# Edits to a nanobody directed at a DUF1871 domain-containing protein

The target was a DUF1871 domain-containing protein from Bacillaceae.

Target sequence: MNSQEINLECVRLLNEWDPFSIGEGNYDTEIADILQAIHDVDLEDDLAASIQAIFEFSFEEKLPLEDCTAISHKLLSLKRNSSCSF

Starting nanobody, numbered sequentially rather than by an antibody scheme: QVQLVESGGGLVQPGGSLRLSCAASGFTLRNANMYWVRQAPGKGPEWLSHMGRSGSRIKYTDSVKGRFTISRDNAKNTLYLQMNSLKPDDTAVYYCVARLSPFDERLYWGQGTQVTVSS

This is the structural model for those sequences.
């Protein structure tokens, strides 16, 4: 996958994740922040912490770190399965 | 270059209404967490209301709940506070406050607008 296709798959994955069960398409701002975070960090723990902070900033509710770690693993697996960096 | 400019304050009789405006520049209001804070003479700051960037997380302190309404107009990059059923105890300087990012704890404050509730 090229980097554009990786970004689209990340958007798709994050919408399907839907951690507050409010429906797909309700996380555009958070997804934009996460795509930037994937660019800025390489470690799963750092990305998980960023995702938790992003959602807490938007929704004032802290997601369980284990859930953020699980989605971070999936996102970084998409990055690793590509010949392109984010 | 971030700037918050409050307006709409003034003298009003008890039971009256005012609408405060906060014009934001240097950032997109929709992406920020926004607050209204007031400080009465001789008192510490009181955090009145909070609007998270999602728009679905709106909070009020008990002293203003049911009387004050926070809102925003993203096209005008402006935050509002509608104040109804005003009391003398609402007399204060009212500040608009912003936090711009989940990764930066810095708060940006406006200069404040005076609200005086007196007969």
């Amino acid at each position: 996958m090229n980097s554009q296709e990786i970004n689209l798959e990340c958007v798709r994955l994050l919408n399907e994740w839907d951690p507050f069960s409010i429906g797909e398409g309700n996380y555009d701002t958070e997804i934009a922040d996460i795509l930037q975070a994937i660019h800025d960090v390489d470690l799963e723990d750092d990305l998980a912490a960023s995702i938790q902070a992003i959602f807490e900033f938007s929704f004032e509710e802290k997601l369980p770190l284990e859930d953020c770690t699980a989605i971070s693993h999936k996102l970084l697996s998409l990055k690793r399965n590509s010949s392109c960096s984010f | 270059q971030v700037q918050l400019v409050e307006s709409g304050g003034g003298l009003v009789q008890p039971g009256g209404s005012l609408r405060l405006s906060c014009a934001a520049s240097g950032f997109t209001l929709r992406n920020a967490n926004m607050y209204w804070v007031r400080q009465a003479p001789g008192k510490g700051p009181e955090w009145l209301s909070h609007m998270g960037r999602s728009g679905s997380r709106i909070k009020y302190t008990d002293s203003v709940k049911g009387r004050f309404t926070i809102s925003r107009d993203n096209a005008k990059n402006t935050l509002y506070l509608q104040m109804n059923s005003l009391k003398p105890d609402d007399t204060a300087v009212y500040y608009c406050v912003a936090r711009l990012s989940p990764f930066d704890e810095r708060l940006y404050w406006g200069q404040g607008t005076q609200v005086t509730v007196s007969s």

All structures and binding outcomes described here were computed rather than measured, and experiments might show something different.

## 1. R30W/R53I

The first design replaced two binder arginines with hydrophobic residues. Arg30 in CDR1 had hydrogen-bonded to target Thr29. Arg53 in CDR2 had lain against target Thr29, Phe57 and Ser58, with a salt bridge to Asp33 and a hydrogen bond to Ser58.

Where R30W/R53I was made, predicted affinity slipped, and the starting design remained the running best. The variant could not be placed reliably on the target. Loss of the arginines' polar bonds was a plausible cause, but the two edits could not be separated.

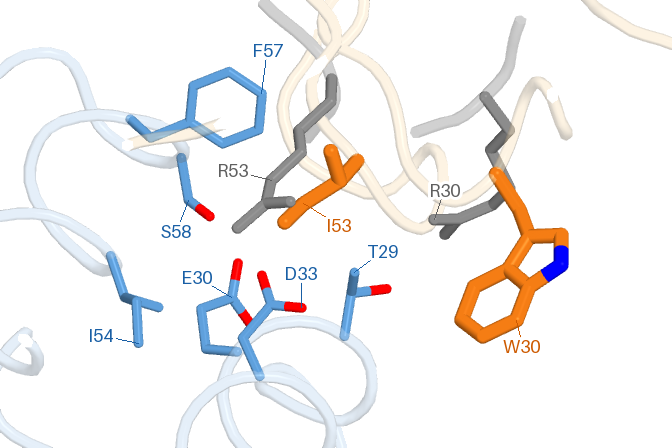
R30W/R53I is shown near target Thr29, Asp33, Phe57 and Ser58, with old side chains in gray, new ones in orange and target residues in blue. Each close-up shows one of several predicted models, with close polar atoms joined by dashes; some don't hold up in repeat predictions, and the text doesn't count them.

## 2. S101V

Binder Ser101 in CDR3, which only grazed target Phe57, became valine. The model suggested that S101V left affinity lower than before, and the edit was dropped. No dependable binding geometry emerged, and the serine's marginal contact did not explain the loss.

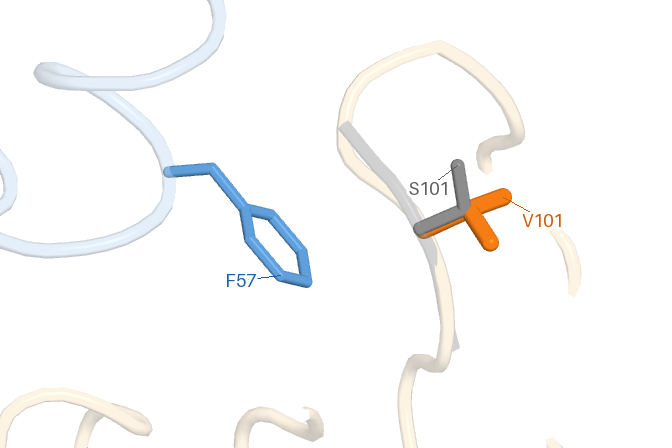
S101V is shown beside target Phe57.

## 3. R57I/P102T

Binder Arg57 in CDR2 became isoleucine, and Pro102 in CDR3 became threonine. The arginine had rested on target Phe59, hydrogen-bonded to its backbone and formed a salt bridge with Glu61. The proline had sat against target Ile54 and Phe57.

The prediction was that R57I/P102T weakened binding, and neither edit was kept. The arrangement of the complex was uncertain. Removing a charge pair, a rigid nonpolar ring or both may have been responsible.

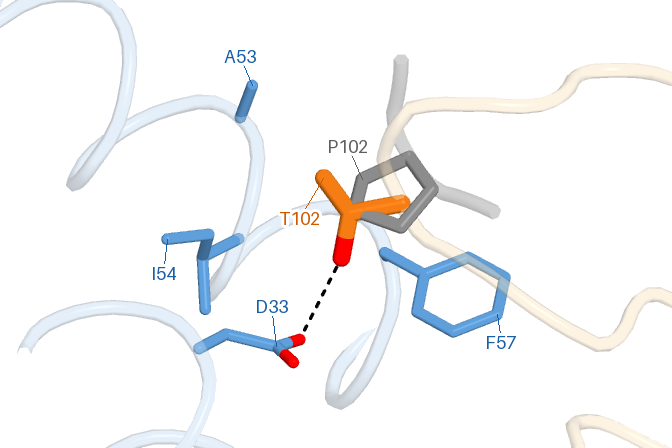
P102T is shown with target Asp33, Ala53, Ile54 and Phe57.

## 4. G52R

Binder Gly52 in CDR2, which had no consistent contact with the target, became arginine. G52R greatly improved predicted affinity, and this design became the running best.

The new arginine lay against target Ser58 and Glu60 and formed a salt bridge with the latter, while binder Ser54 gained packing against target Ser58. A long, positive side chain probably suited the position because it could reach an acidic target loop that glycine could not.

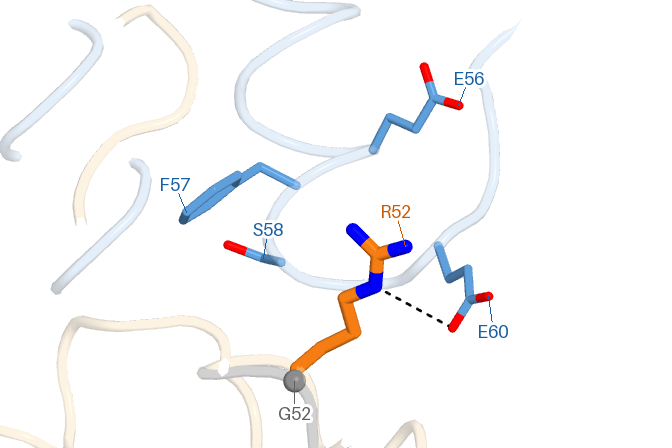
G52R is shown with target Glu56, Phe57, Ser58 and Glu60.

## 5. S101D

Binder Ser101, still only brushing target Phe57, became aspartate. The S101D variant's computed affinity decreased, and it was set aside.

Aspartate made the same glancing contact, so the contacts offered no explanation. Since both valine and aspartate fared worse, small, neutral serine may have better suited the shape of CDR3.

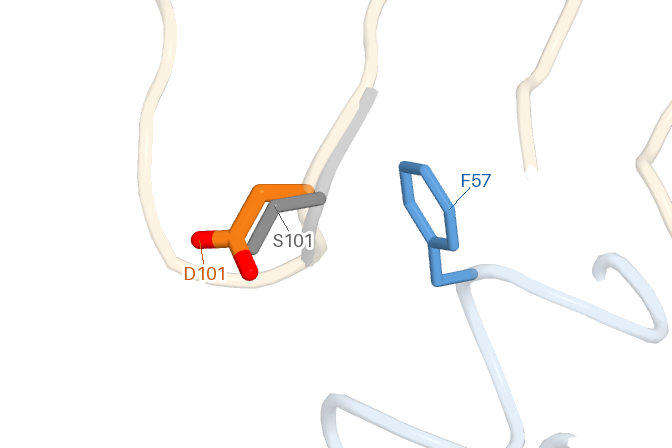
S101D is shown beside target Phe57.

## 6. R30P/F103H

Binder Arg30, by now only in faint contact with target Thr29, became proline. Binder Phe103 in CDR3, which had leaned on target Ser50 and Ile54, became histidine. Modelled binding showed a large loss relative to the running best, and the pair was discarded.

The model found no convincing placement for the variant. Histidine may have been too polar for the helical surface around target Ile54, or proline may have distorted CDR1.

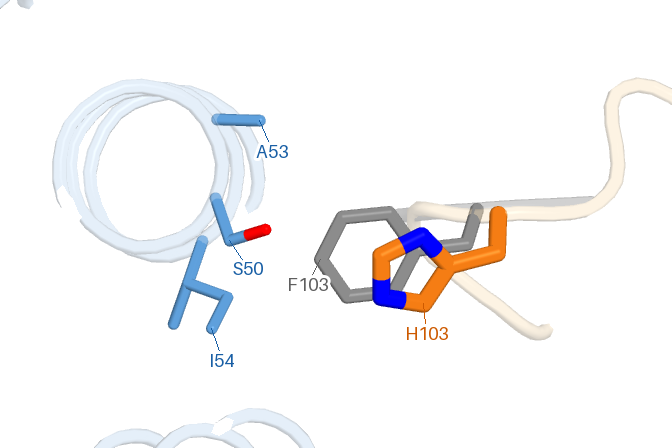
F103H, overlaid on the earlier design's pose, is shown with target Ser50, Ala53 and Ile54.

## 7. N33L

Binder Asn33 in CDR1, which lay against target Phe57 and hydrogen-bonded to its backbone, became leucine. With N33L, predicted affinity fell, and asparagine was retained.

Leucine still touched target Phe57, but its side chain could not form the hydrogen bond. Binder Arg53 also lost a salt bridge to target Glu30, binder Ser54 its packing against target Ser58, and binder Arg57 its bond to the target Phe59 backbone. The asparagine may therefore have helped to align neighbouring CDR2 on the target.

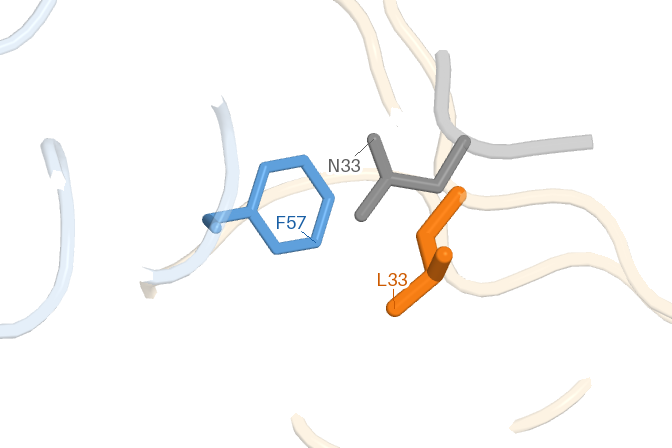
N33L is shown beside target Phe57.

## 8. R52F

Binder Arg52, which touched target Ser58 and was salt-bridged to Glu60, became phenylalanine. The model suggested that R52F left affinity far lower than before, so arginine stayed.

The ring contacted target Ser58, Phe59 and Glu60, but the salt bridge was gone, as was the packing of binder Ser54 against target Ser58. This suggested that arginine's benefit depended on its charge and that filling the space was not enough.

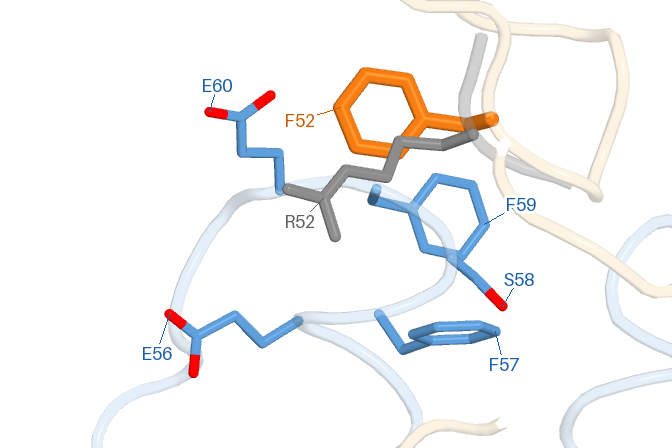
R52F is shown with target Ser58, Phe59 and Glu60.

## 9. K59R

Binder Lys59 in CDR2, which lay against target Glu60 and formed a salt bridge with it, became arginine. K59R was predicted to weaken binding and was not carried forward.

Arginine preserved both interactions, leaving the loss unexplained by the contacts. Its broader tip may have fitted less well at a glutamate already shared with binder Arg52.

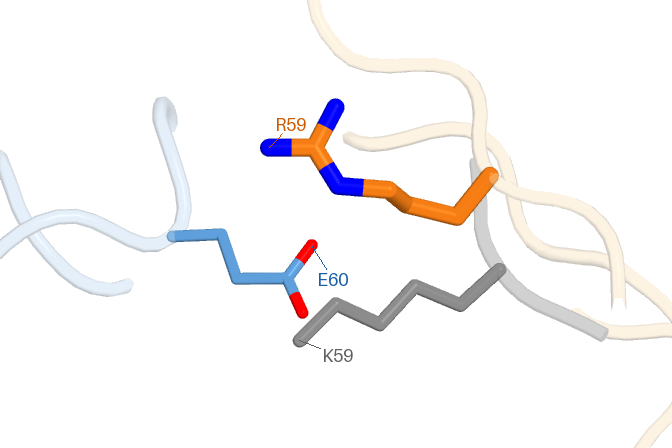
K59R is shown beside target Glu60.

## 10. S56K/R99F

Binder Ser56 in CDR2, which scarcely reached target Phe59, became lysine. Binder Arg99 in CDR3, which rested on target Phe57, became phenylalanine. S56K/R99F improved computed affinity, and both edits joined G52R in the running best.

The lysine extended along target Ile22 and Phe59, the phenylalanine kept the contact with target Phe57, and binder Arg52 gained a hydrogen bond to the target Phe57 backbone. Lysine's long aliphatic stem and the pairing of aromatic rings could each have helped, but neither edit was tested alone.

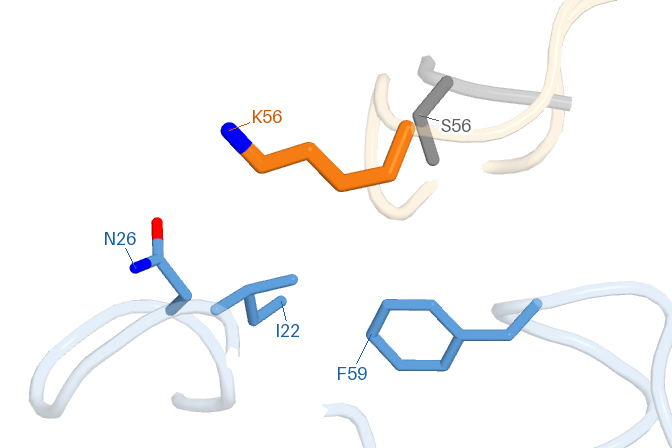
S56K is shown with target Ile22, Asn26 and Phe59.

## 11. R57H

Binder Arg57 became histidine. It had touched target Phe59 and Glu60, hydrogen-bonded to the Phe59 backbone and formed a salt bridge with Glu61. The R57H variant's predicted affinity decreased sharply, and the edit was rejected.

Histidine kept the interactions with target Phe59 but engaged neither glutamate, and binder Lys56 lost its packing against target Phe59. A shorter, mostly neutral side chain probably could not serve this acidic loop.

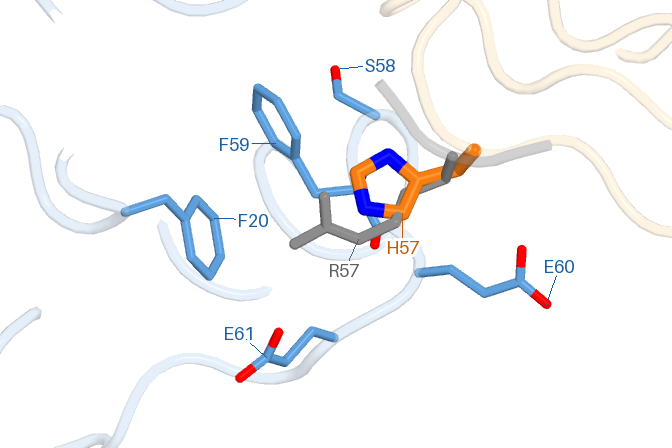
R57H is shown with target Phe59, Glu60 and Glu61.

## 12. R53W/F99Y

Binder Arg53 became tryptophan, and binder Phe99 became tyrosine. The arginine had formed salt bridges with target Glu30 and Asp33, hydrogen-bonded to Ser58 and lain across Thr29, Phe57 and Ser58. The phenylalanine had touched target Phe57.

Modelled binding fell far below that of the running best, which was kept. No trustworthy bound structure was obtained. Tryptophan could not have replaced the salt bridges, a likely cost, although tyrosine's added hydroxyl may also have mattered.

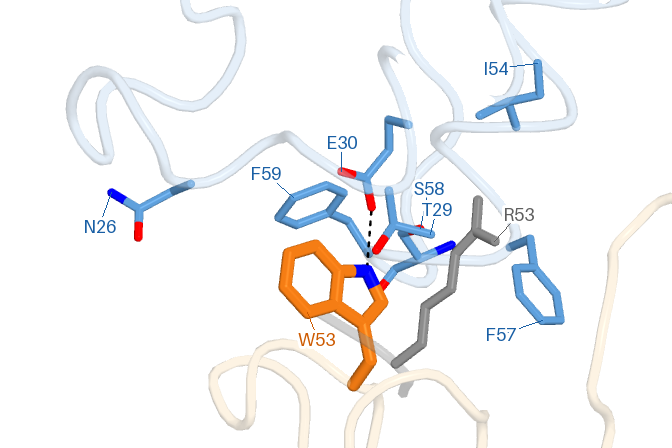
R53W is shown with target Thr29, Glu30, Phe57 and Ser58.

## 13. R53K/F99L

Binder Arg53, the partner of target Glu30 and Asp33, became lysine, and binder Phe99, next to target Phe57, became leucine. Where R53K/F99L was made, predicted affinity dropped steeply, and neither edit was adopted.

Lysine kept the packing and the salt bridge to target Asp33 but lost the Glu30 bridge and the Ser58 hydrogen bond. Leucine still touched target Phe57. New contacts from binder Ser54 and Lys56, to target Ser58 and Asn26 respectively, did not compensate. Arginine's ability to bond with several partners at once may have been important, though loss of the aromatic ring could also have contributed.

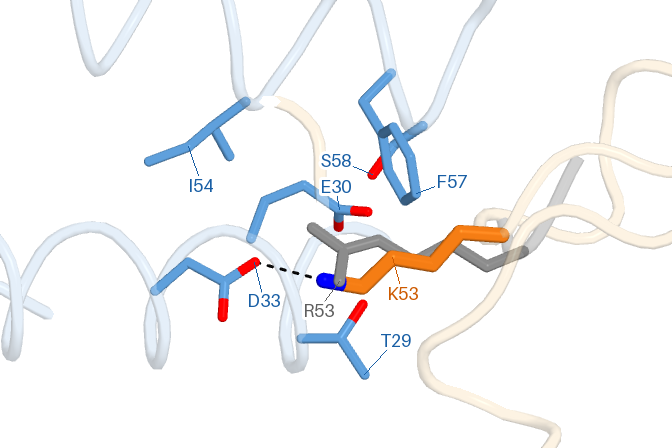
R53K is shown with target Thr29, Glu30, Asp33, Phe57 and Ser58.

## 14. N31K

Binder Asn31 in CDR1, which skimmed target Thr29 and Phe57, became lysine. The model suggested that N31K left affinity about where it was, and the running best did not change.

Lysine was equally peripheral, although binder His50 gained packing against target Glu60. The added charge apparently found no partner.

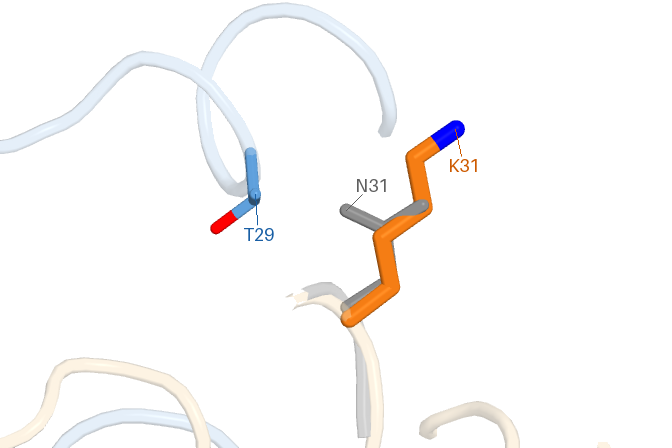
N31K is shown beside target Thr29.

## 15. N33S

Binder Asn33, which touched target Phe57 and bonded to its backbone, became serine. The prediction was that N33S greatly weakened binding, and it was dropped.

The variant's position on the target was unresolved. Serine can form hydrogen bonds, but it may have been too short to reproduce asparagine's bond and packing.

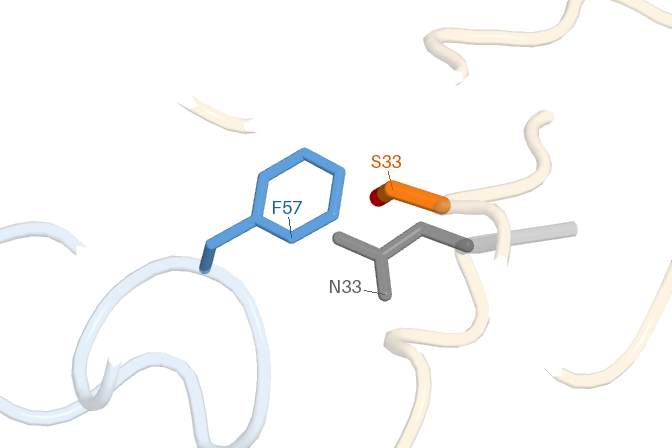
N33S is shown beside target Phe57.

## 16. L107E

Binder Leu107 in CDR3, which made no lasting contact with the target, became glutamate. L107E improved predicted affinity and was added to the running best.

Glutamate did not engage the target either, but binder Phe103 regained the packing against target Ser50 seen in earlier designs. An indirect effect on CDR3 was possible, as no direct contact explained the gain.

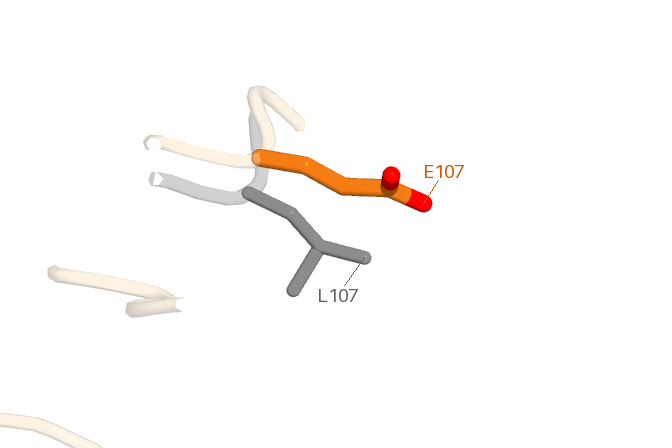
L107E is shown with no target residue close enough to be drawn.

## 17. N33I

Binder Asn33, still packed against target Phe57 and bonded to its backbone, became isoleucine. The N33I variant's computed affinity decreased greatly, and the edit was not kept.

Isoleucine retained the packing without the hydrogen bond. Binder Arg52 shifted its hydrogen bond from the backbone of target Phe57 to that of Glu56 and left Ser58, while binder Arg53 lost its bridge to target Glu30. Gains between binder Ser54 and target Ser58, and between binder Phe103 and target Asp33, did not offset this. Together with leucine and serine, the result suggested that both asparagine's polarity and its reach mattered.

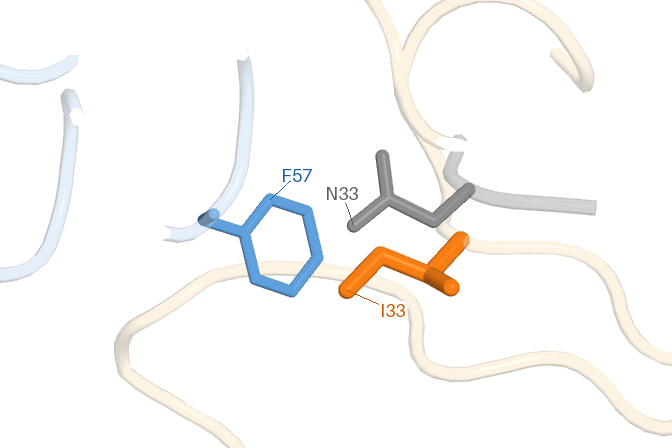
N33I is shown beside target Phe57.

## The best design and what the target favored

The best design carried G52R/S56K/R99F/L107E. It was predicted to bind far better than the starting design, with a confidently modelled interface.

Final sequence: QVQLVESGGGLVQPGGSLRLSCAASGFTLRNANMYWVRQAPGKGPEWLSHMRRSGKRIKYTDSVKGRFTISRDNAKNTLYLQMNSLKPDDTAVYYCVAFLSPFDEREYWGQGTQVTVSS

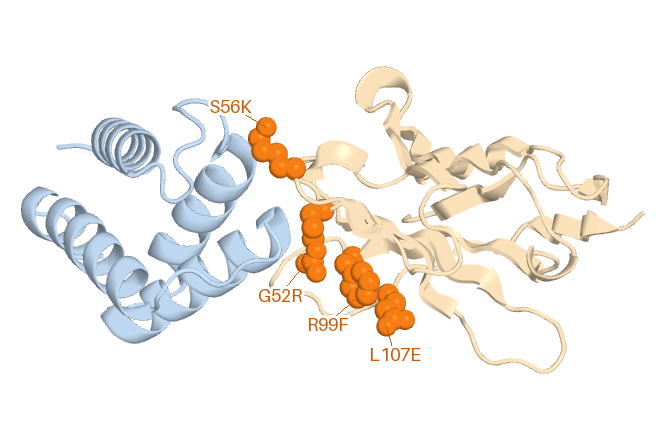
The whole final complex is shown with the target in pale blue, the binder in pale orange and the side chains that differ from the start as orange spheres.

The predictions favored a positively charged CDR2 facing the target's acidic residues. Binder Arg52 and Lys59 paired with target Glu60, binder Arg57 with target Glu61, and binder Arg53 with target Glu30 and Asp33. Binder His50 and Ser54 added hydrogen bonds. Single edits supported arginine at binder positions 52 and 57 and lysine at 59, whereas the case for Arg53 rested on paired edits.

Around target Phe57, the predictions favored binder Asn33 for its hydrogen bond to the target backbone, along with nonpolar packing by binder Phe99, Pro102 and Phe103 on the helix bearing target Ser50, Ile54 and Phe57. Those three CDR3 positions were tested only in pairs, as was binder Lys56, which reached target Ile22 and Phe59. At the margins of the binder, Ser101 and Glu107 were preferred for reasons the contacts left unclear, and position 31 tolerated lysine.

The predictions argued against replacing binder Asn33 with a hydrophobic or shorter residue, trading CDR2 salt bridges for neutral bulk, and treating lysine and arginine as interchangeable.